Scientist: The target is a SiaC family regulatory phosphoprotein domain-containing protein from Cytophagales.

Target sequence: MISAINYKLNPAIYSIVAEDIIEPTSTTPFVKYDKRANCLTIKGTSTRKNMSLFYSQVLGDFKYGLRIKGSGELNLQLSKFGTSTLKVLFDLFRFIGKEQELGTQVRINWNVLGAEPEMIETVRDFAELFNLKLKIR

Starting minibinder: QKLSDSNRKALIEELDKALAEFFEKYKDFPTNTPASQKTLFKDADKMLEEATEKYAKESLPSGKPDPLEIDLARKYKKFMNFLIDGDIEENN

Computed backbone of the complex, before any changes:
């Protein structure tokens, strides 16, 4: 009976404690997800096509953490992003907007260092579209 | 000056419908010539403008959108234009 749950205790415990880090490339960003704090950081360039698959697991984990913990933090520093990333961000911000309306404590920080003026305007437009509480630094 | 939450939701719902209708209408439309691309952007603008007018006639006593609603629709057009650009890039 005790041996039947061996894989759950060892791999799950290690996975829960470990930070998830994805190293950047020329077209994909640095990603760091801290499960304990439910804190997701995305930094750099996100211009590869079909980025929904790239983000699917980490965003799934972040959204689940919002539902389970009632809180989370999203830190964005995207210097460039393509339209597949725009689609991902649109869906994510729509989800967060609904969570904030329900009282979930979601802190969103967007660092505009290195961003083109058009990207800064796009972030402001997204915040307005979804009535997001968003900090721009 | 802010839009009420109910008006904002009603307008966004009409714009979302127009976006879905647009991509269904153009799902097999060519994207590889300047003329076809111009048609996509032109019809997208027209469909979102019509959605805004429909919202205003159905939801507002005046039947006309105010400056805040026009501004929100303009931001939605910007988002839709980015999606069209993405489809052009992926198909060409």
């Amino acid at each position: 009976m005790i041996s039947a749950i061996n894989y759950k205790l060892n791999p799950a415990i290690y996975s829960i404690v470990a930070e998830d880090i994805i190293e950047p490339t020329s077209t994909t960003p640095f990603v760091k997800y801290d499960k304990r704090a439910n804190c997701l950081t995305i930094k750099g360039t996100s211009t590869r096509k079909n980025m929904s698959l790239f983000y699917s697991q980490v965003l799934g984990d972040f959204k689940y953490g919002l539902r389970i913990k009632g809180s989370g933090e999203l830190n964005l520093q995207l210097s460039k992003f393509g339209t597949s990333t725009l689609k991902v961000l649109f869906d994510l911000f729509r989800f967060i907007g609904k969570e904030q309306e329900l009282g979930t404590q979601v802190r969103i920080n967007w660092n505009v260092l290195g961003a083109e003026p058009e990207m800064i305007e796009t972030v402001r437009d997204f915040a307005e579209l979804f009535n997001l509480k968003l900090k721009i630094r | 000056q802010k839009l009420s939450d109910s008006n904002r939701k009603a307008l966004i719902e009409e714009l979302d419908k127009a976006l879905a209708e647009f991509f269904e209408k153009y799902k097999d439309f060519p994207t590889n010539t300047p003329a076809s691309q111009k048609t996509l952007f032109k019809d997208a603008d027209k469909m979102l403008e019509e959605a805004t007018e429909k919202y205003a006639k159905e939801s507002l006593p005046s039947g006309k959108p105010d400056p805040l609603e026009i501004d929100l629709a303009r931001k939605y057009k910007k988002f839709m234009n980015f999606l069209i650009d993405g489809d052009i890039e992926e198909n060409n």

Colleague: All structures and binding effects here are a model's predictions, not measurements.

Scientist: The binder's Asp5 grazes target Asn131, and its Phe82 rests on target Leu86. Does a variant with leucine in place of Asp5 and histidine in place of Phe82 enhance binding?

Colleague: No, predicted binding is about the same, so the start remains the working design. Both new residues keep the old contacts, which may explain the tie.

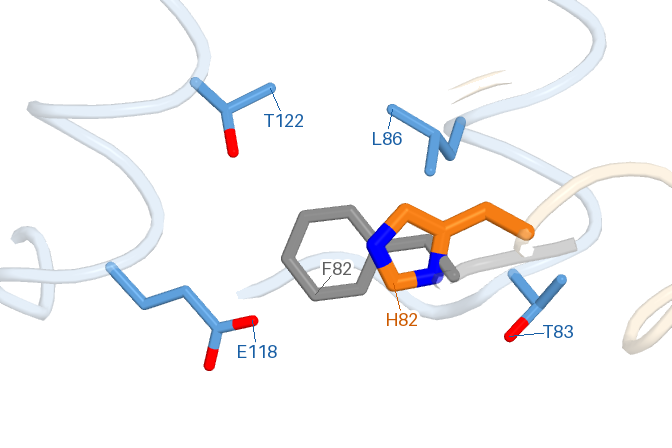
Histidine in place of Phe82 near target Leu86 and Thr122, with the old side chain gray, the new orange and target residues blue. Dashes in these pictures mark polar contacts in a single prediction; the discussion ignores those that don't recur across predictions.

Scientist: The binder's Leu83 lies against target Lys87. Could isoleucine in place of Leu83, with glutamine in place of Phe82, boost binding?

Colleague: Yes, the predicted gain is large, and this becomes the working design. On binder helix 3, Gln82 still meets target Leu86, while Ile83 reaches both Lys87 and Phe90 of the target. That added hydrophobic contact may help, though neither substitution can be credited alone.

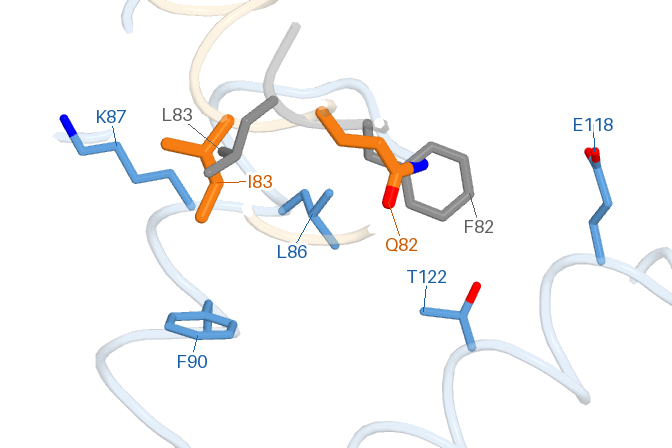
Glutamine in place of Phe82 and isoleucine in place of Leu83, near target Leu86, Lys87 and Phe90.

Scientist: Asp16, on binder helix 1, forms a salt bridge with target Arg94. Does glutamate in its place tighten or loosen the complex?

Colleague: It loosens the modelled complex, so Asp16 stays. Glutamate pairs with target Lys98 instead, suggesting that the shorter acid better suits Arg94.

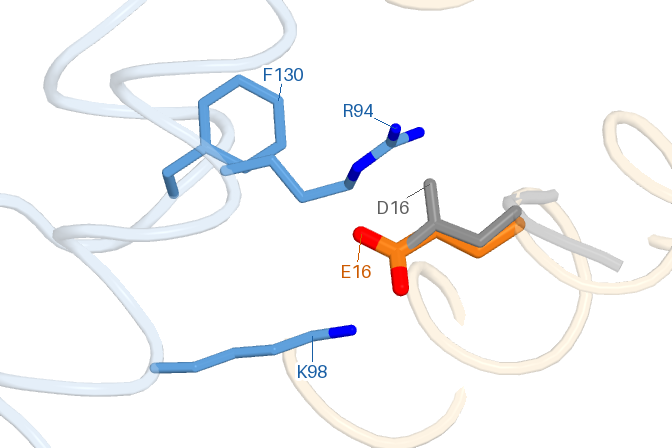
Glutamate in place of Asp16, near target Arg94 and Lys98.

Scientist: The binder's Tyr76 sits against target Phe90 and Leu129. With phenylalanine in its place, and arginine in place of Asp5 beside target Asn131, how does binding compare?

Colleague: It is predicted to be far worse, and both are dropped. Phe76 keeps the same partners, Arg5 brushes target Glu101, and binder Lys9 stops packing against that glutamate. These changes hardly explain so large a loss.

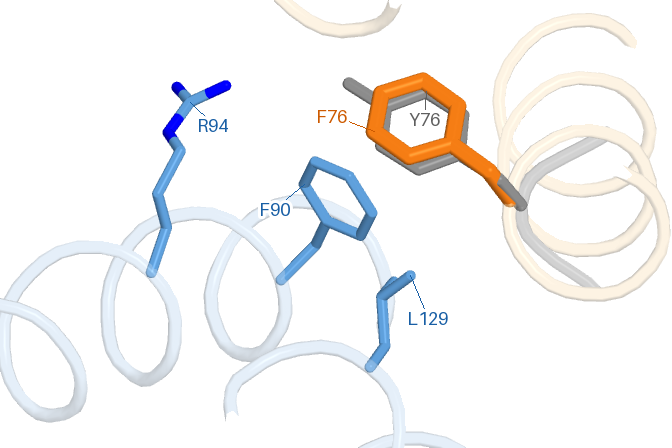
Phenylalanine in place of Tyr76, near target Phe90, Arg94 and Leu129.

Scientist: The binder's Arg8 hydrogen-bonds to the backbone of target Leu129 and leans on target Asn131. Is binding lower or higher with glutamate in its place?

Colleague: Far lower in the prediction, so Arg8 stays. The binder cannot be placed reliably, leaving its contacts unknown. An acid cannot donate that hydrogen bond and may repel target Glu128.

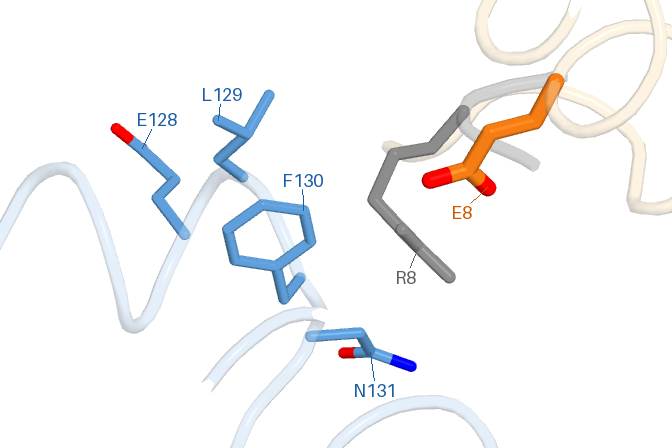
Glutamate in place of Arg8, near target Glu128, Leu129 and Asn131.

Scientist: The binder's Leu72 contacts target Glu128 and Leu129. Does methionine in place of Leu72, with tyrosine in place of Arg8, improve complementarity?

Colleague: No, computed binding worsens greatly, and neither is kept. Tyr8 preserves arginine's contacts, but Met72 only skims its partners, and binder Asp16 loses its packing against target Arg94. Looser packing or the lost positive charge could be responsible.

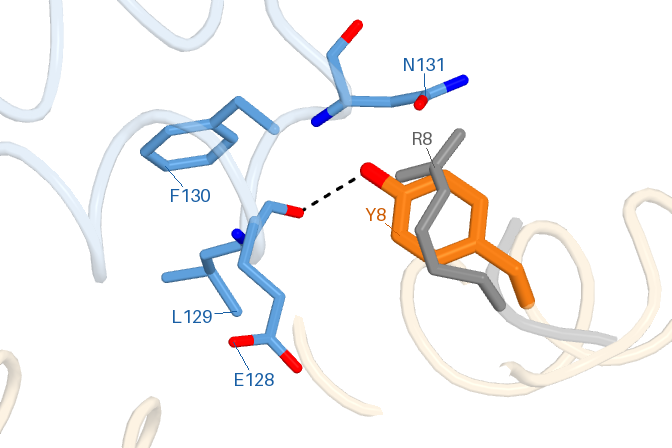
Tyrosine in place of Arg8, near target Leu129 and Asn131.

Scientist: Does isoleucine in place of the binder's Gln82, which touches target Leu86, enhance binding?

Colleague: No, it sharply reduces predicted binding, so Gln82 stays. Isoleucine keeps that contact and adds target Thr83, so the contacts do not explain the loss.

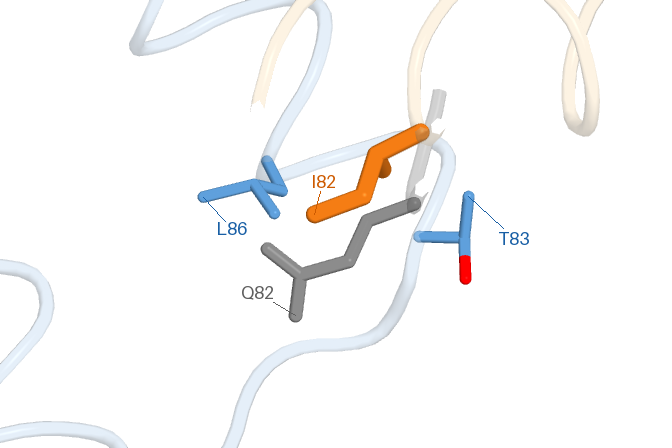
Isoleucine in place of Gln82, near target Thr83 and Leu86.

Scientist: The binder's Glu90 hydrogen-bonds to the backbone of target Asn50, in a loop. Could aspartate in its place boost binding, alongside proline in place of Tyr76 over target Phe90 and Leu129?

Colleague: No, expected binding falls steeply, and both are discarded. The binder shifts, Pro76 scarcely reaches target Leu129, and Asp90 has no stable partner. Binder Asp87 also loses its salt bridge to target Lys87. Proline may distort helix 3, and aspartate may be too short.

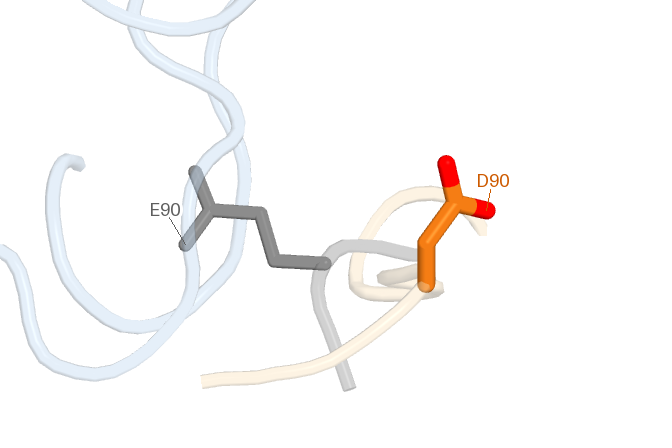
Aspartate in place of Glu90, with the old binder overlaid on the new pose and no target residue close enough to draw.

Scientist: The binder's Tyr76 and Ile83 both touch target Phe90. Do phenylalanine in place of Tyr76 and tyrosine in place of Ile83 tighten or loosen the complex?

Colleague: They loosen the modelled complex greatly, so the working design stands. The binder moves, with Phe76 adding target Phe126 and Tyr83 leaving for target Phe81. Tyrosine may be too bulky for isoleucine's niche.

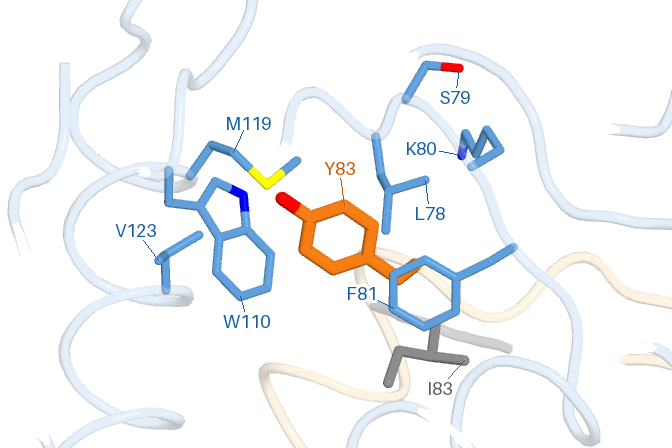
Tyrosine in place of Ile83, near target Phe81, Trp110 and Met119, with the old binder overlaid on the new pose.

Scientist: The binder's Lys78 just reaches target Glu121. With arginine in its place, and glutamine in place of Glu90 against target Asn50, how does the variant compare?

Colleague: It is predicted to bind worse and is set aside. Arg78 gains a salt bridge to target Asp125, and Gln90 hydrogen-bonds to target Asn50, so the contacts offer no clear cause.

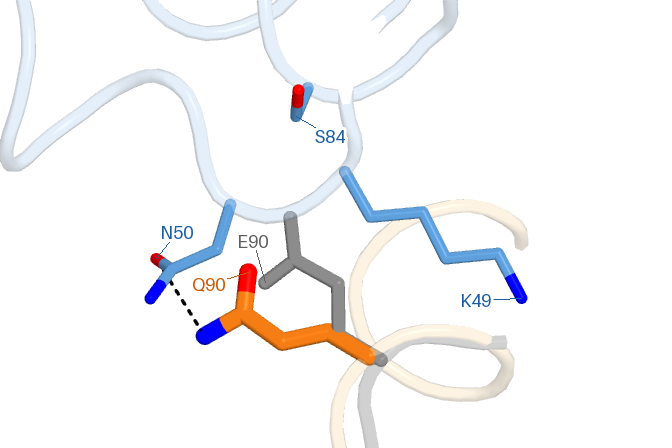
Glutamine in place of Glu90, near target Lys49, Asn50 and Ser84.

Scientist: The binder's Lys9 forms a salt bridge with target Glu101. Is binding lower or higher with asparagine in its place?

Colleague: Essentially the same in the model, and Lys9 stays. Asparagine hydrogen-bonds to that glutamate, and binder Asp5 gains a hydrogen bond to target Asn131, perhaps offsetting the lost charge pair.

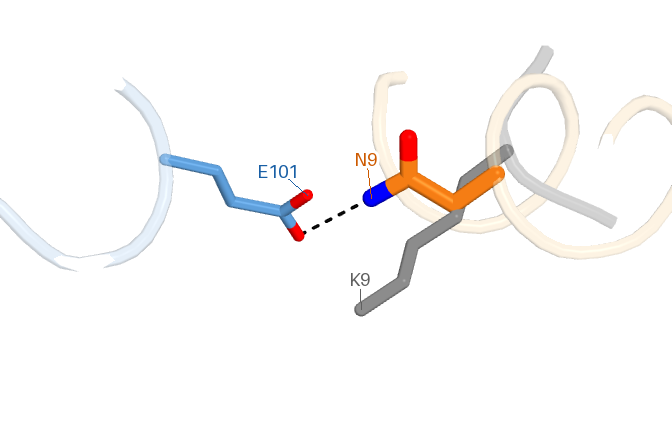
Asparagine in place of Lys9, near target Glu101.

Scientist: Does phenylalanine in place of Tyr76, by itself, improve complementarity with target Phe90 and Leu129?

Colleague: No, predicted binding worsens, so Tyr76 stays. The ring keeps both contacts, suggesting that the hydroxyl matters in a way they do not reveal. The larger losses in the earlier pairs probably owed something to Arg5 and Tyr83 of those binders.

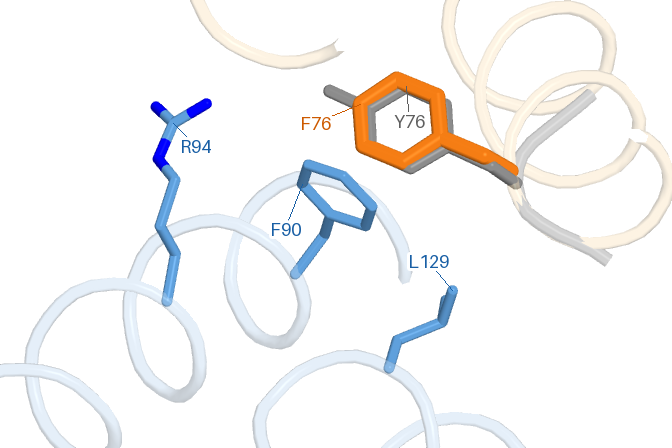
Phenylalanine in place of Tyr76, near target Phe90, Arg94 and Leu129.

Scientist: Leu19, on binder helix 1, rests on target Phe90. Does lysine in its place enhance binding?

Colleague: Yes, predicted binding improves, and Lys19 joins the working design. It keeps that contact and adds a salt bridge to target Asp91, while binder Ile12 settles against target Arg94 and Phe130. Lysine's hydrocarbon stem probably stands in for leucine while its charged tip reaches the acid.

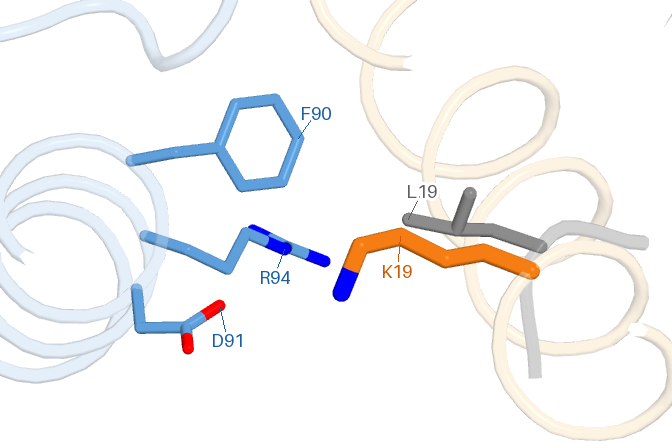
Lysine in place of Leu19, near target Phe90, Asp91 and Arg94.

Scientist: Could tyrosine in place of the binder's Gln82, against target Leu86, boost binding?

Colleague: No, it is expected to reduce binding, so Gln82 remains. Tyrosine touches the same leucine, leaving the cause unclear. This position may prefer a flexible polar side chain to a ring or branched one.

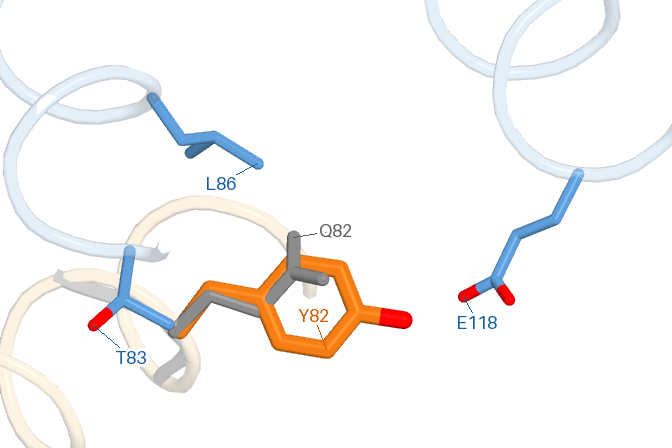
Tyrosine in place of Gln82, near target Thr83, Leu86 and Glu118.

Scientist: The binder's Arg8 still leans on target Asn131. Does aspartate in its place tighten or loosen the complex?

Colleague: It greatly loosens the modelled complex and is dropped. Asp8 finds no lasting contact, and binder Ile12 leaves target Arg94, Leu129 and Phe130. As with glutamate, negative charge seems unwelcome near the end of this target helix.

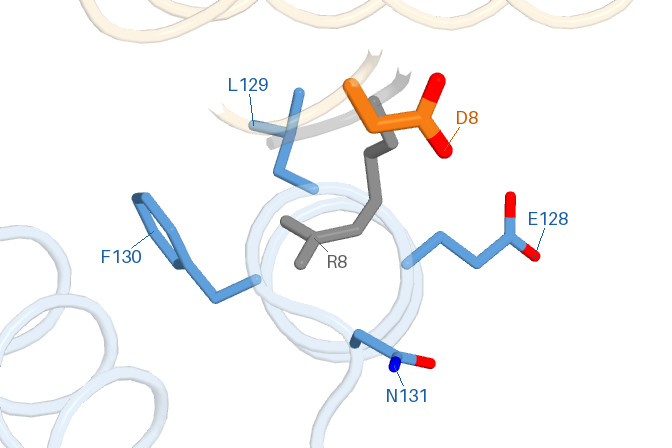
Aspartate in place of Arg8, near target Glu128, Leu129 and Asn131.

Scientist: The binder's Gly86 grazes target Thr83. With alanine in its place, and phenylalanine in place of Leu72 against target Glu128 and Leu129, how does binding compare?

Colleague: It is predicted to be better, and both enter the working design. Ala86 nestles against target Thr83, and Phe72 lies on target Leu129, though binder Lys75 loses a salt bridge to target Asp125. Alanine may steady the helix and the ring may cover the leucine better, but their contributions cannot be separated.

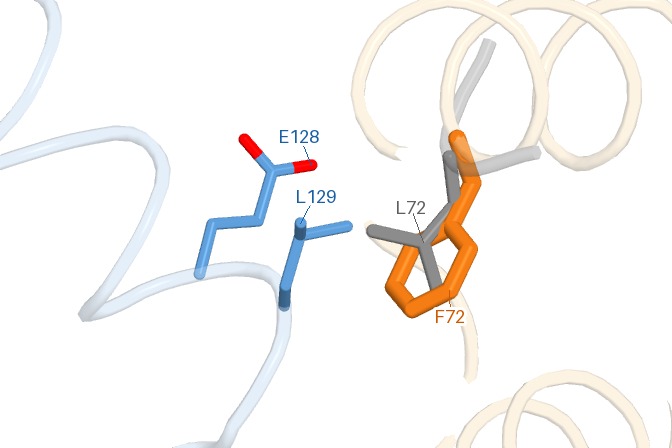
Phenylalanine in place of Leu72, near target Glu128 and Leu129.

Scientist: Is binding lower or higher with proline in place of that Phe72 and methionine in place of Ile83, which contacts target Lys87 and Phe90?

Colleague: Lower, by prediction, so neither is kept. Met83 retains both partners, but Pro72 hardly meets target Leu129, and binder Ile12 loses target Phe130. Proline's small surface and poor fit in helices are plausible causes, though methionine may contribute.

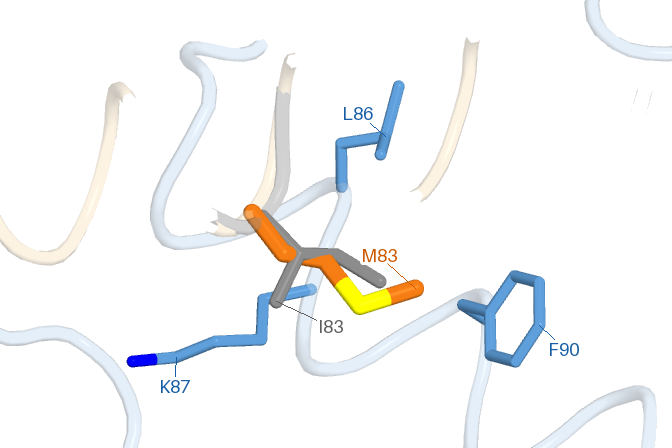
Methionine in place of Ile83, near target Leu86, Lys87 and Phe90.

Scientist: The binder's Lys75 pairs with target Glu128, and its Phe79 sits among target Leu86, Phe90, Thr122, Asp125, Phe126 and Leu129. Do histidine in place of Lys75 and glutamine in place of Phe79 improve complementarity?

Colleague: No, computed binding is far worse, and both are rejected. No trustworthy arrangement of the complex emerges. Taking the ring from a largely hydrophobic pocket probably hurts, as may removing lysine's charge.

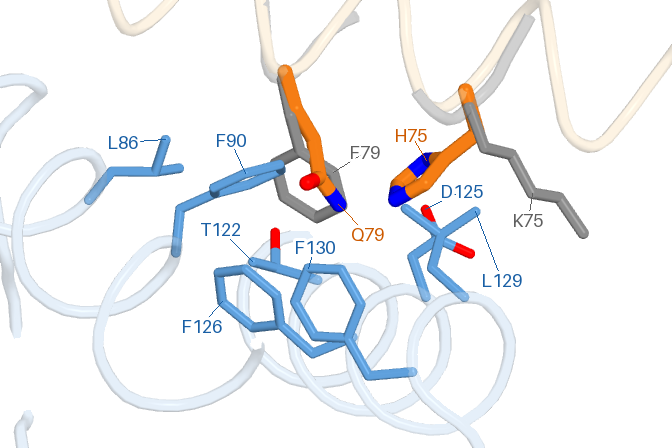
Histidine in place of Lys75 and glutamine in place of Phe79, overlaid on the earlier pose near target Leu86, Phe90, Phe126 and Leu129.

Scientist: The binder's Glu89 lies against target Lys49. Does glutamine in its place enhance binding?

Colleague: No, predicted binding is essentially unaltered, so Glu89 stays. Glutamine only brushes target Lys49 and Thr83, while binder Lys78 gains a salt bridge to target Glu121, which may compensate.

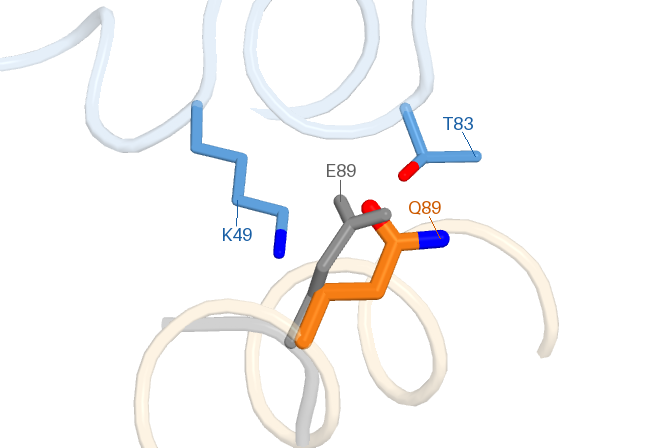
Glutamine in place of Glu89, near target Lys49 and Thr83.

Scientist: Which design is best overall?

Colleague: The one carrying Lys19, Phe72, Gln82, Ile83 and Ala86. It is predicted to bind far better than the start, with a confidently modelled interface.

Final sequence: QKLSDSNRKALIEELDKAKAEFFEKYKDFPTNTPASQKTLFKDADKMLEEATEKYAKESLPSGKPDPLEIDFARKYKKFMNQIIDADIEENN

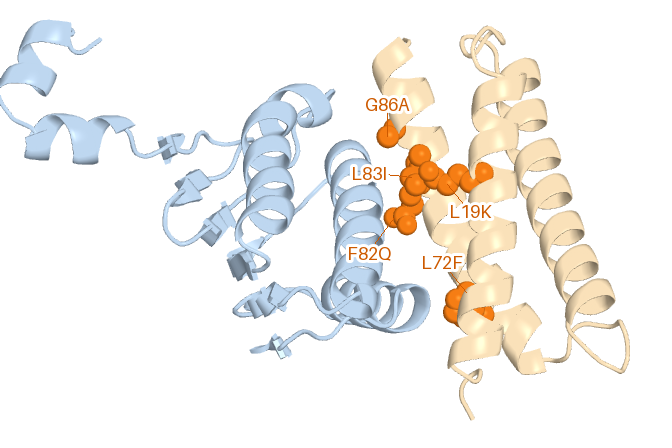
The final complex, with the target pale blue, the binder pale orange and side chains that differ from the start as orange spheres.

Scientist: What does this target want from a binder?

Colleague: The predictions favor a largely hydrophobic face on binder helix 3, with Phe79 at its center and Phe72, Tyr76 and Ile83 around it, covering target Leu86, Phe90, Phe126 and Leu129. At its edge, they favor polar Gln82 and small Ala86 on the binder.

Around that face, they favor charges of suitable length. The binder's Asp16 pairs with target Arg94, its Lys19 with target Asp91, its Lys75 with target Glu128, and its Asp87 and Glu90 with target Lys87. Its Arg8 donates a hydrogen bond to the target backbone. Binder positions 9 and 89 appear to tolerate neutral amides.

On the binder, the predictions disfavor acids at 8, a longer acid at 16, losing the hydroxyl at 76, and isoleucine or tyrosine at 82. Less certainly, since these came in paired substitutions, they also disfavor proline in helix 3, glutamine at 79 and a bulky ring at 83.